Engineer: A tyrosine on one of the target's strands, with leucine and isoleucine close by, marks this site on FliW, a flagellar assembly factor from Pirellulaceae. Our starting design is a 73-residue minibinder.

Target: MRINTSRFGTLDLAENELFNFPQGLIGLESLKVWCLVPDPTSPAVAWLQSVSRATQAVAVISPRAFVEDYRACVSSRDLGTLQIRPQDRTYIVTTVAGHVGRLTTNLQAPIVINLDRQLGCQVVATDDQPLRFALHIAFEHRAAA

Starting binder: MSEKLKRRLEVLKYQIVENSKGMGYTDEEKLAILEKRFEKVVESEKDEDEIPYGSIFDPDDLEDVLEKFGIKR

Co-folded model of the target and the binder:
């Protein structure tokens, strides 16, 4: 599959590179299919790129790279959308916000991905987590607008 | 409304604003999104059924996930 994106040009997508978010992301409920694109300059950052909307992508990081023992508690109801089986691998990322020099990540609303079923959701964690956790990384965050 | 629910409402408001930048949504559209998302949070917060929840532990780092599932540049 070939798609056009405003940030990354034309991307060739294999079937195993597509992730279905049946409820989208929080605030982006109509965008159901996403792919992961490495940031060209920051190894700590990837982008969730909408397959259906060329201009829409969300910067993400792995919270375990920045917070020792990060553990997000997620309700079984929310996890049910991922159809997790005992052998499935799951992964957590969190969104990046802010501008150069003042970047934060939302540890309270993680994105959970079933890598083997290629399903994802964004949820509000049931335990207390920082909303605006400071990131000290070299990354030029360009807002989608 | 409980302090826990107030916090989750704040989280949803924040995340809707941040994620939806560039979509051109009106304030009414963002409010509708918030209302639907908050209804799910309220349902998850009910104690009447002792809804179980789990912790998610990520054994792989981002680089490994990108190698297997990410787009090559």
């Amino acid at each position: 599959m070939r798609i056009n994106t405003s940030r990354f040009g034309t991307l060739d997508l294999a079937e195993n590179e597509l992730f279905n978010f049946p409820q989208g992301l929080i605030g982006l409920e109509s965008l159901k299919v996403w792919c992961l694109v490495p940031d060209p300059t920051s190894p700590a950052v990837a982008w969730l790129q909408s397959v259906s909307r060329a201009t829409q992508a969300v910067a993400v990081i792995s919270p375990r790279a920045f917070v020792e023992d990060y553990r997000a508690c997620v309700s079984s109801r929310d996890l049910g959308t991922l159809q997790i089986r005992p052998q499935d691998r799951t992964y957590i990322v969190t969104t990046v916000a802010g501008h150069v020099g003042r970047l934060t990540t939302n540890l309270q609303a993680p994105i959970v991905i079933n890598l083997d079923r290629q399903l994802g959701c964004q949820v509000v964690a049931t335990d207390d987590q920082p909303l605006r956790f400071a990131l000290h990384i070299a990354f030029e965050h360009r807002a989608a607008a | 409304m409980s302090e826990k629910l107030k916090r989750r409402l704040e989280v949803l408001k924040y995340q809707i604003v941040e994620n939806s930048k560039g979509m051109g949504y009106t304030d009414e559209e963002k409010l509708a999104i918030l209302e639907k998302r908050f209804e799910k949070v309220v349902e998850s917060e009910k104690d009447e059924d002792e809804i179980p929840y789990g912790s998610i532990f990520d054994p792989d780092d981002l680089e490994d996930v990108l190698e297997k599932f990410g787009i090559k540049r």

Analyst: That is the target's Tyr91. Every structure and change in binding here is computed, not measured.

Engineer: Does Glu50Arg+Tyr53Ile disrupt the binder's association with the target?

Analyst: No, association is predicted to improve, and this becomes the baseline. Tyr53 rested on target Val74; Ile53 also nestles against Ala72, Ile92 and Pro110, pairing backbones with Ala72. Arg50 hydrogen-bonds to target Thr126, where Glu50 had no stable partner. Either swap could be responsible.

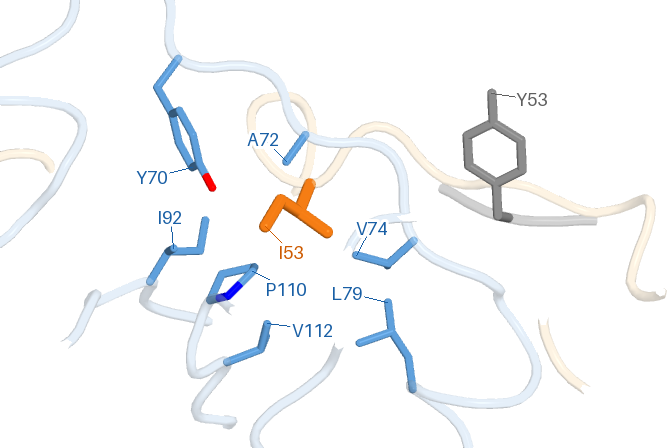
Tyr53Ile near target Ala72, Val74, Ile92 and Pro110, with the old side chain gray, the new orange and target residues blue. Each close-up shows one of several predicted models, with close polar atoms joined by dashes; a bond that most other predictions lack is treated as absent in the text.

Engineer: How does predicted affinity change with Pro52Glu+Phe57Met+Asp58Thr?

Analyst: It rises, so all three join the baseline. Pro52 and Phe57 only grazed the target. Glu52 forms a salt bridge with its Arg71, and flexible Met57 lies against Arg64, Tyr91 and Ile92. Thr58 keeps aspartate's backbone pairing with target Thr90, adding contact with Arg64, Arg89 and Tyr91.

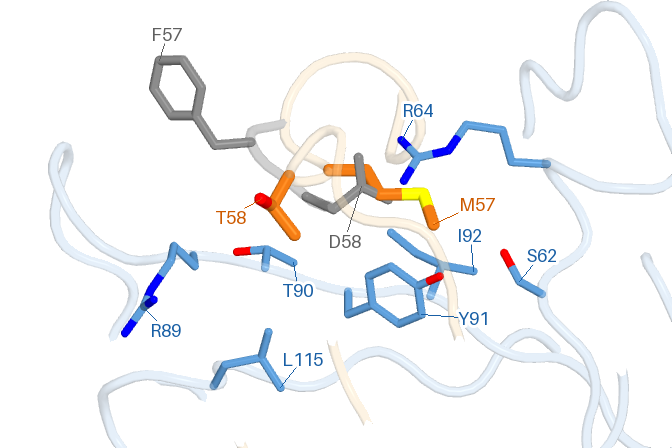
Asp58Thr and Phe57Met beside target Arg64, Thr90, Tyr91 and Ile92.

Engineer: Does Ile33Asp+Arg37Tyr+Asp49Tyr strengthen or weaken the complex?

Analyst: It weakens the modelled complex. Tyr37 keeps arginine's hydrogen bonds but cannot replace its salt bridge with target Glu29. Asp33 gains hydrogen bonds there, yet brings negative charge near that glutamate, perhaps unfavorably. Tyr49 loses aspartate's side-chain bond to target Ser76.

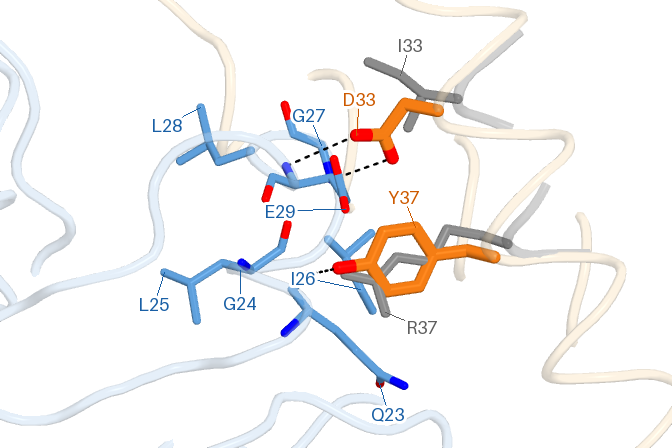
Arg37Tyr and Ile33Asp along the target loop from Gln23 to Glu29.

Engineer: Is Met57Phe+Thr58Asp+Leu62Ile an improvement or a regression over the baseline?

Analyst: A predicted regression. Phe57 retains only target Tyr91, and Asp58 loses all steady contact. Ile62 still meets target Ala46 and Tyr91, so the two reversions may explain the drop, though nothing separates them from it.

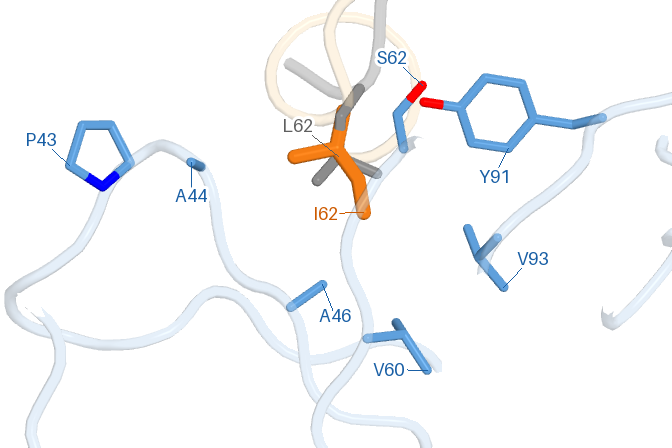
Leu62Ile among target Ala44, Ala46 and Tyr91.

Engineer: If we make Glu52Ser+Leu62Val, do we lose affinity?

Analyst: Yes, predicted affinity falls. Ser52 gives up the salt bridge with target Arg71. Shorter Val62 touches Tyr91 but no longer reaches target Val45 or Ala46, and the binder's Thr58 loses its backbone bonds to the target.

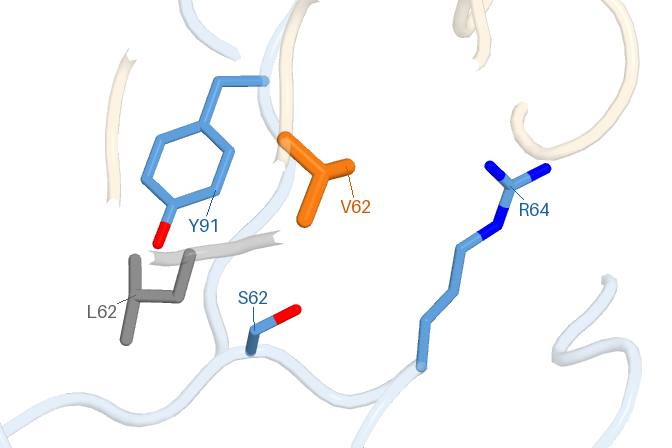
Leu62Val near target Ser62, Arg64 and Tyr91.

Engineer: Asp47Glu+Asp61Glu+Lys68Gln: keep or toss?

Analyst: Toss; predicted binding is far worse. Asp47 hydrogen-bonded to target Ser75 and the backbone of Ser76 and Arg77. Longer Glu47 trades that for a salt bridge with Arg77, possibly a poor exchange. Position 61 hardly engages either way, and Gln68 removes a like charge near target Arg89 without rescuing the candidate.

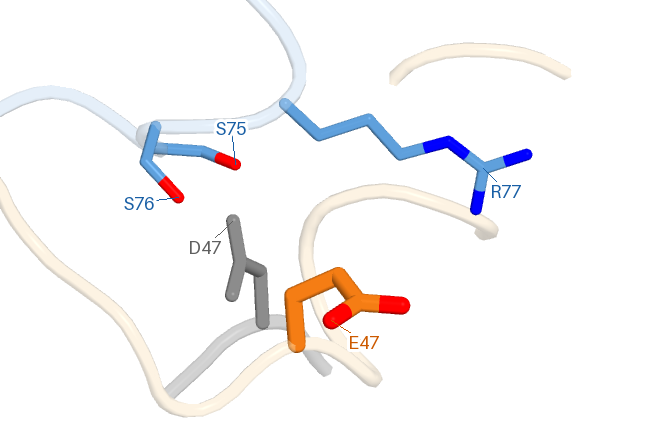
Asp47Glu beside target Ser75, Ser76 and Arg77.

Engineer: Does Phe69Leu+Arg73Phe disrupt association?

Analyst: Yes, the prediction is weaker. Phe69 spanned target Phe19, Arg89 and Leu115, while smaller Leu69 reaches only Phe19. Phe73 finds target Pro38, where arginine contributed little, but apparently does not compensate.

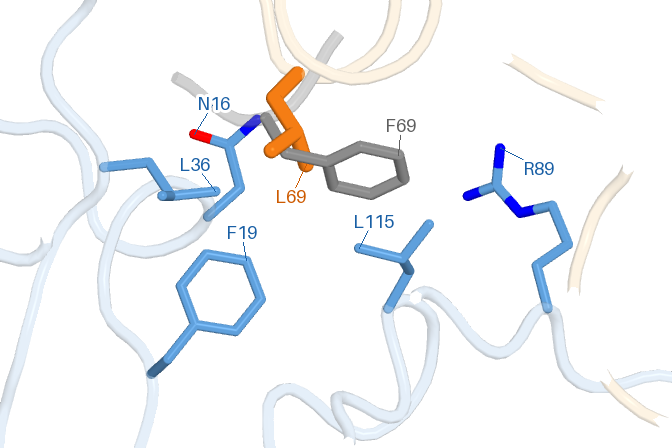
Phe69Leu facing target Phe19, Arg89 and Leu115.

Engineer: What happens to predicted affinity with Arg8Trp+Ile51Leu+Thr58Gln?

Analyst: It falls. Trp8 forfeits arginine's hydrogen bonds to the target's Ala125 to Asp127 backbone and its salt bridge with Asp128. Leu51 keeps the backbone pairing with target Val74 but leaves Ser76 and Leu79, and Gln58 comes off Tyr91. Any of these could matter.

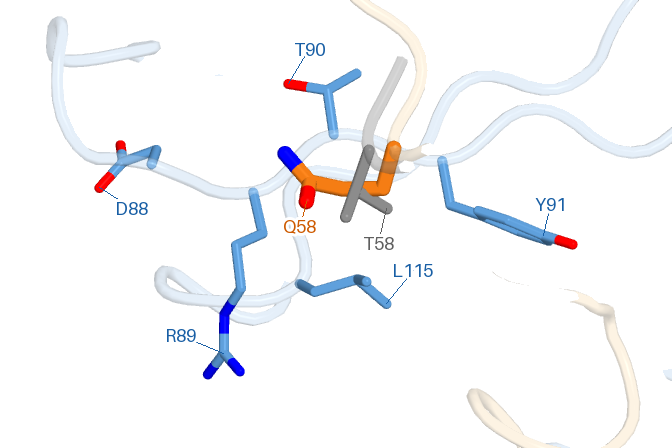
Thr58Gln near target Arg89, Thr90 and Tyr91.

Engineer: Does Glu52Val+Thr58Tyr+Arg73Asn strengthen or weaken the complex?

Analyst: Neither, as modelled, so the baseline stays. Tyr58 reproduces threonine's contacts, and position 73 remains marginal. Val52 still leans on target Arg71 without a salt bridge, suggesting that the charge pair is dispensable.

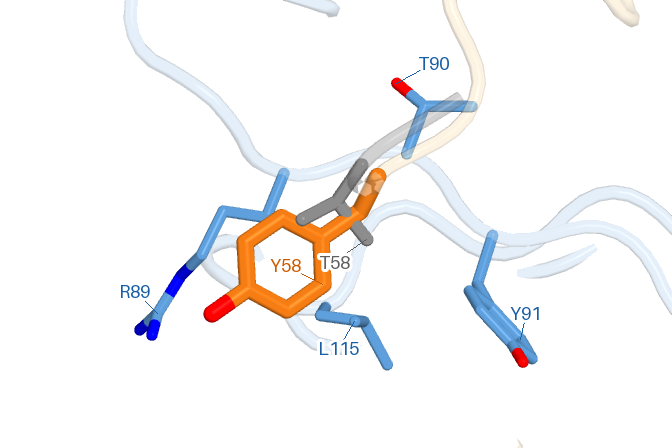
Thr58Tyr near target Arg89, Thr90 and Tyr91.

Engineer: Is Asn19Tyr+Asp60Trp+Ile71Glu an improvement or a regression?

Analyst: A large predicted regression. Tyr19 loses asparagine's hydrogen bonds to target Ile26, Gln56 and Gln122. Trp60 gains contact with target Arg89 and Leu115 but drops a backbone bond to Arg64. Glu71 keeps isoleucine's backbone pairing with target Leu36, yet sets a charge against greasy Leu13 and Val37, which is plausibly costly.

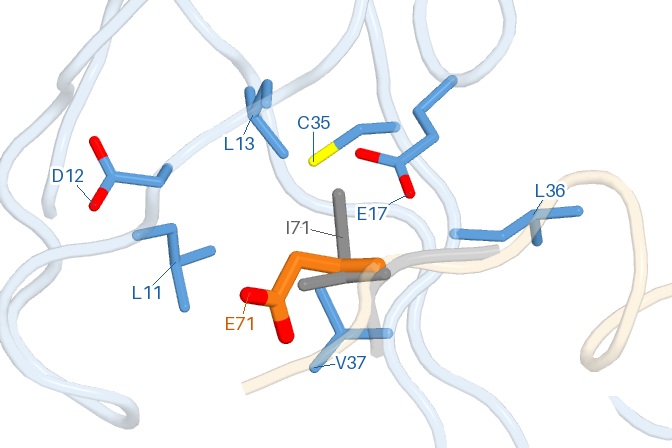
Ile71Glu among target Leu11, Leu13, Leu36 and Val37.

Engineer: If we make Glu18Met+Asn19Gly+Val41Ala, do we lose affinity?

Analyst: No, predicted affinity is kept, though the baseline stands. Met18 eases off target Ala97, Ala41 leaves Val124, and Gly19 sheds asparagine's hydrogen bonds. Losing those bonds alone therefore seems unlikely to explain the previous candidate's drop.

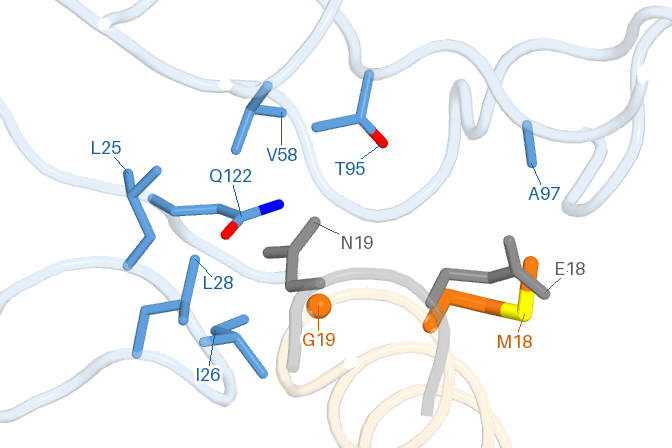
Asn19Gly and Glu18Met near target Ile26, Leu28, Ala97 and Gln122.

Engineer: Arg8Lys+Ser44Arg: keep or toss?

Analyst: Either; predicted binding is about the same, and we leave the baseline alone. Lys8 still holds target Val124 and Thr126 but misses Asp128. Arg44 replaces serine's hydrogen bond to target Asp78 with a salt bridge, while approaching positive Arg77. Those effects may cancel.

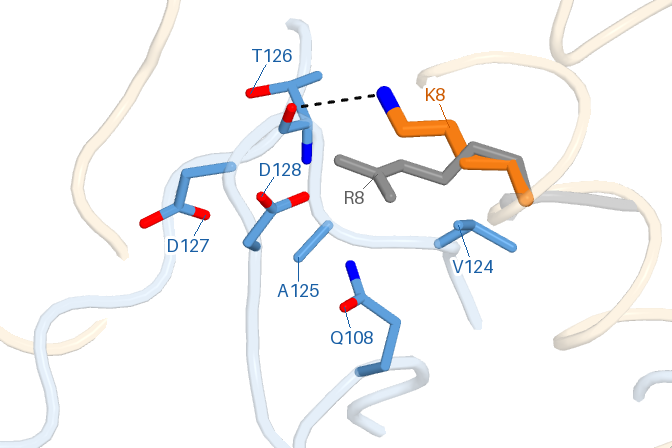
Arg8Lys beside target Val124, Thr126 and Asp128.

Engineer: Does Arg7Lys+Leu12Tyr+Ser44Asn disrupt association?

Analyst: Yes, according to the prediction. Lys7 loses arginine's links to target Asp128 and Gln129, and Asn44 loses the hydrogen bond to Asp78. Tyr12 meets target Ile26 and Val124 as leucine did, though its bulk may disturb the helix, since the binder's Lys4 and Arg8 also lose bonds.

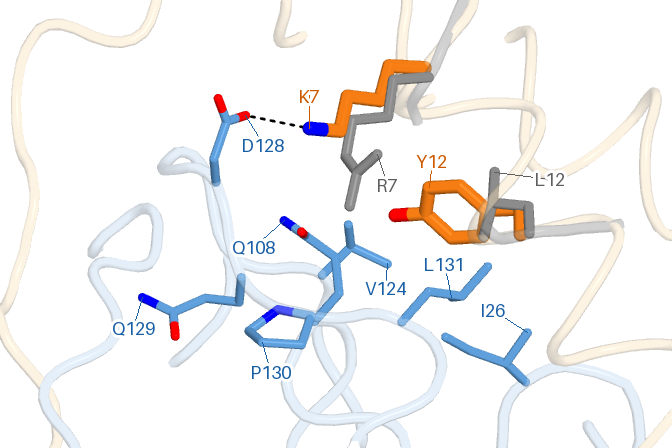
Arg7Lys and Leu12Tyr near target Ile26, Val124, Asp128 and Gln129.

Engineer: How does Ile33Leu+Leu66Met+Arg73Gly affect predicted affinity?

Analyst: It holds steady, so nothing carries forward. Met66 covers target Leu36, Pro38 and Ala46 like leucine, adding Val37, so this nonpolar patch seems to accept either. Leu33 settles on target Gly27, and Gly73 removes a side chain that scarcely engaged.

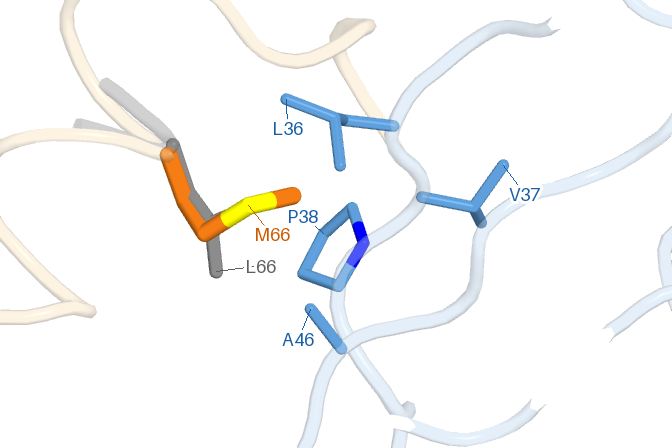
Leu66Met against target Leu36, Val37, Pro38 and Ala46.

Engineer: Does Arg8Val+Leu62Phe strengthen or weaken the complex?

Analyst: It is expected to do neither, leaving the baseline unchanged. Val8 abandons all of arginine's contacts, while Phe62 spreads beyond leucine's reach onto target Ala44, Ile61, Ser62, Tyr91 and Val93. Either the ring offsets the loss, or Arg8 matters less than its bonds suggest.

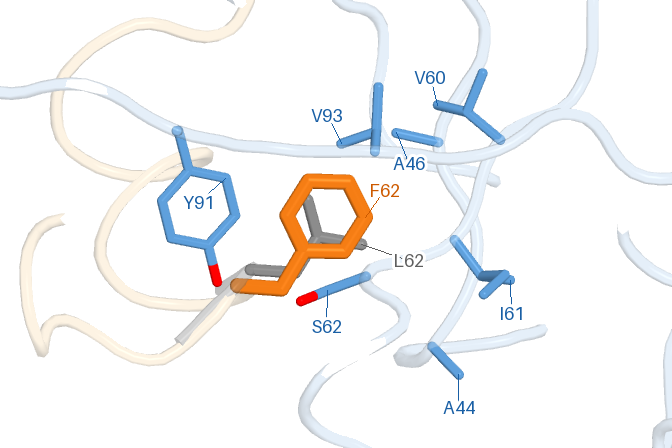
Leu62Phe among target Ala44, Ala46, Ile61, Tyr91 and Val93.

Engineer: Is Ile51Leu+Leu62Ile an improvement or a regression?

Analyst: A predicted regression. Leu51 loses target Leu79, Ile62 exchanges Val45 for Tyr91, and binder residues 58 to 60 let go of target Arg64. Each candidate with isoleucine or valine at 62 fares worse, hinting that branching near the backbone fits poorly, but other swaps always accompany them.

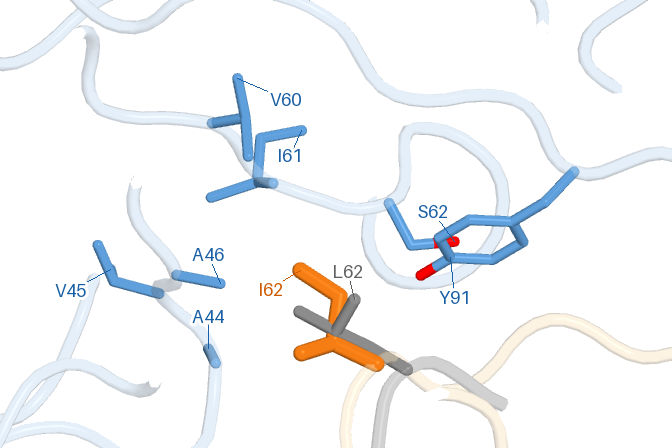
Leu62Ile near target Val45, Ala46 and Tyr91.

Engineer: If we make Arg7Ile+Lys72Ile, do we lose affinity?

Analyst: No, it is predicted to hold, and the baseline is retained. Ile7 gives up target Asp128 and Gln129, and Ile72 loses lysine's salt bridge with target Glu17. The contacts don't explain the tie; perhaps water already screens these charge pairs.

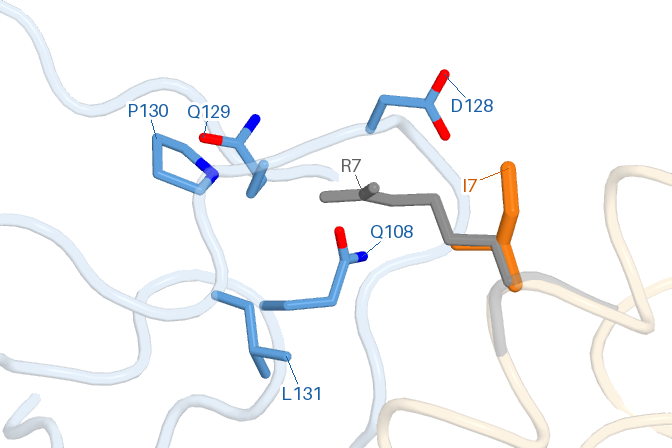
Arg7Ile beside target Asp128 and Gln129.

Engineer: Which design is best overall, and what does this target want?

Analyst: The baseline carrying Glu50Arg+Pro52Glu+Tyr53Ile+Phe57Met+Asp58Thr. Its predicted binding is far better than the start's, with a confidently modelled interface.

Final binder: MSEKLKRRLEVLKYQIVENSKGMGYTDEEKLAILEKRFEKVVESEKDEDRIEIGSIMTPDDLEDVLEKFGIKR

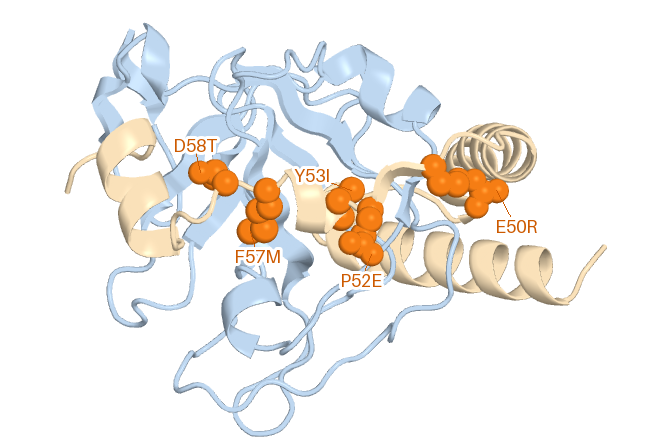
The whole final complex, target pale blue and binder pale orange, with side chains that differ from the start as orange spheres.

Analyst: Since swaps come in groups, single positions are inferences. The predictions favor a binder strand pairing with target Ala72 and Val74, with isoleucines at 51 and 53 covering nearby nonpolar residues. Around target Tyr91, they favor methionine at 57, threonine or tyrosine at 58, and leucine or phenylalanine at 62. Further along, they favor leucine or methionine at 66, phenylalanine at 69 and isoleucine at 71.

Among polar contacts, they favor short Asp47 at target Ser75 and Arg37 opposite target Glu29. The binder's first helix keeps Val11, Leu12, Tyr14 and Gln15 against the target, while its salt bridges at 7 and 8 look more negotiable, as do those at 52 and 72. The predictions argue against a charge at 71, a longer acid at 47, a smaller side chain at 69, and valine or isoleucine at 62.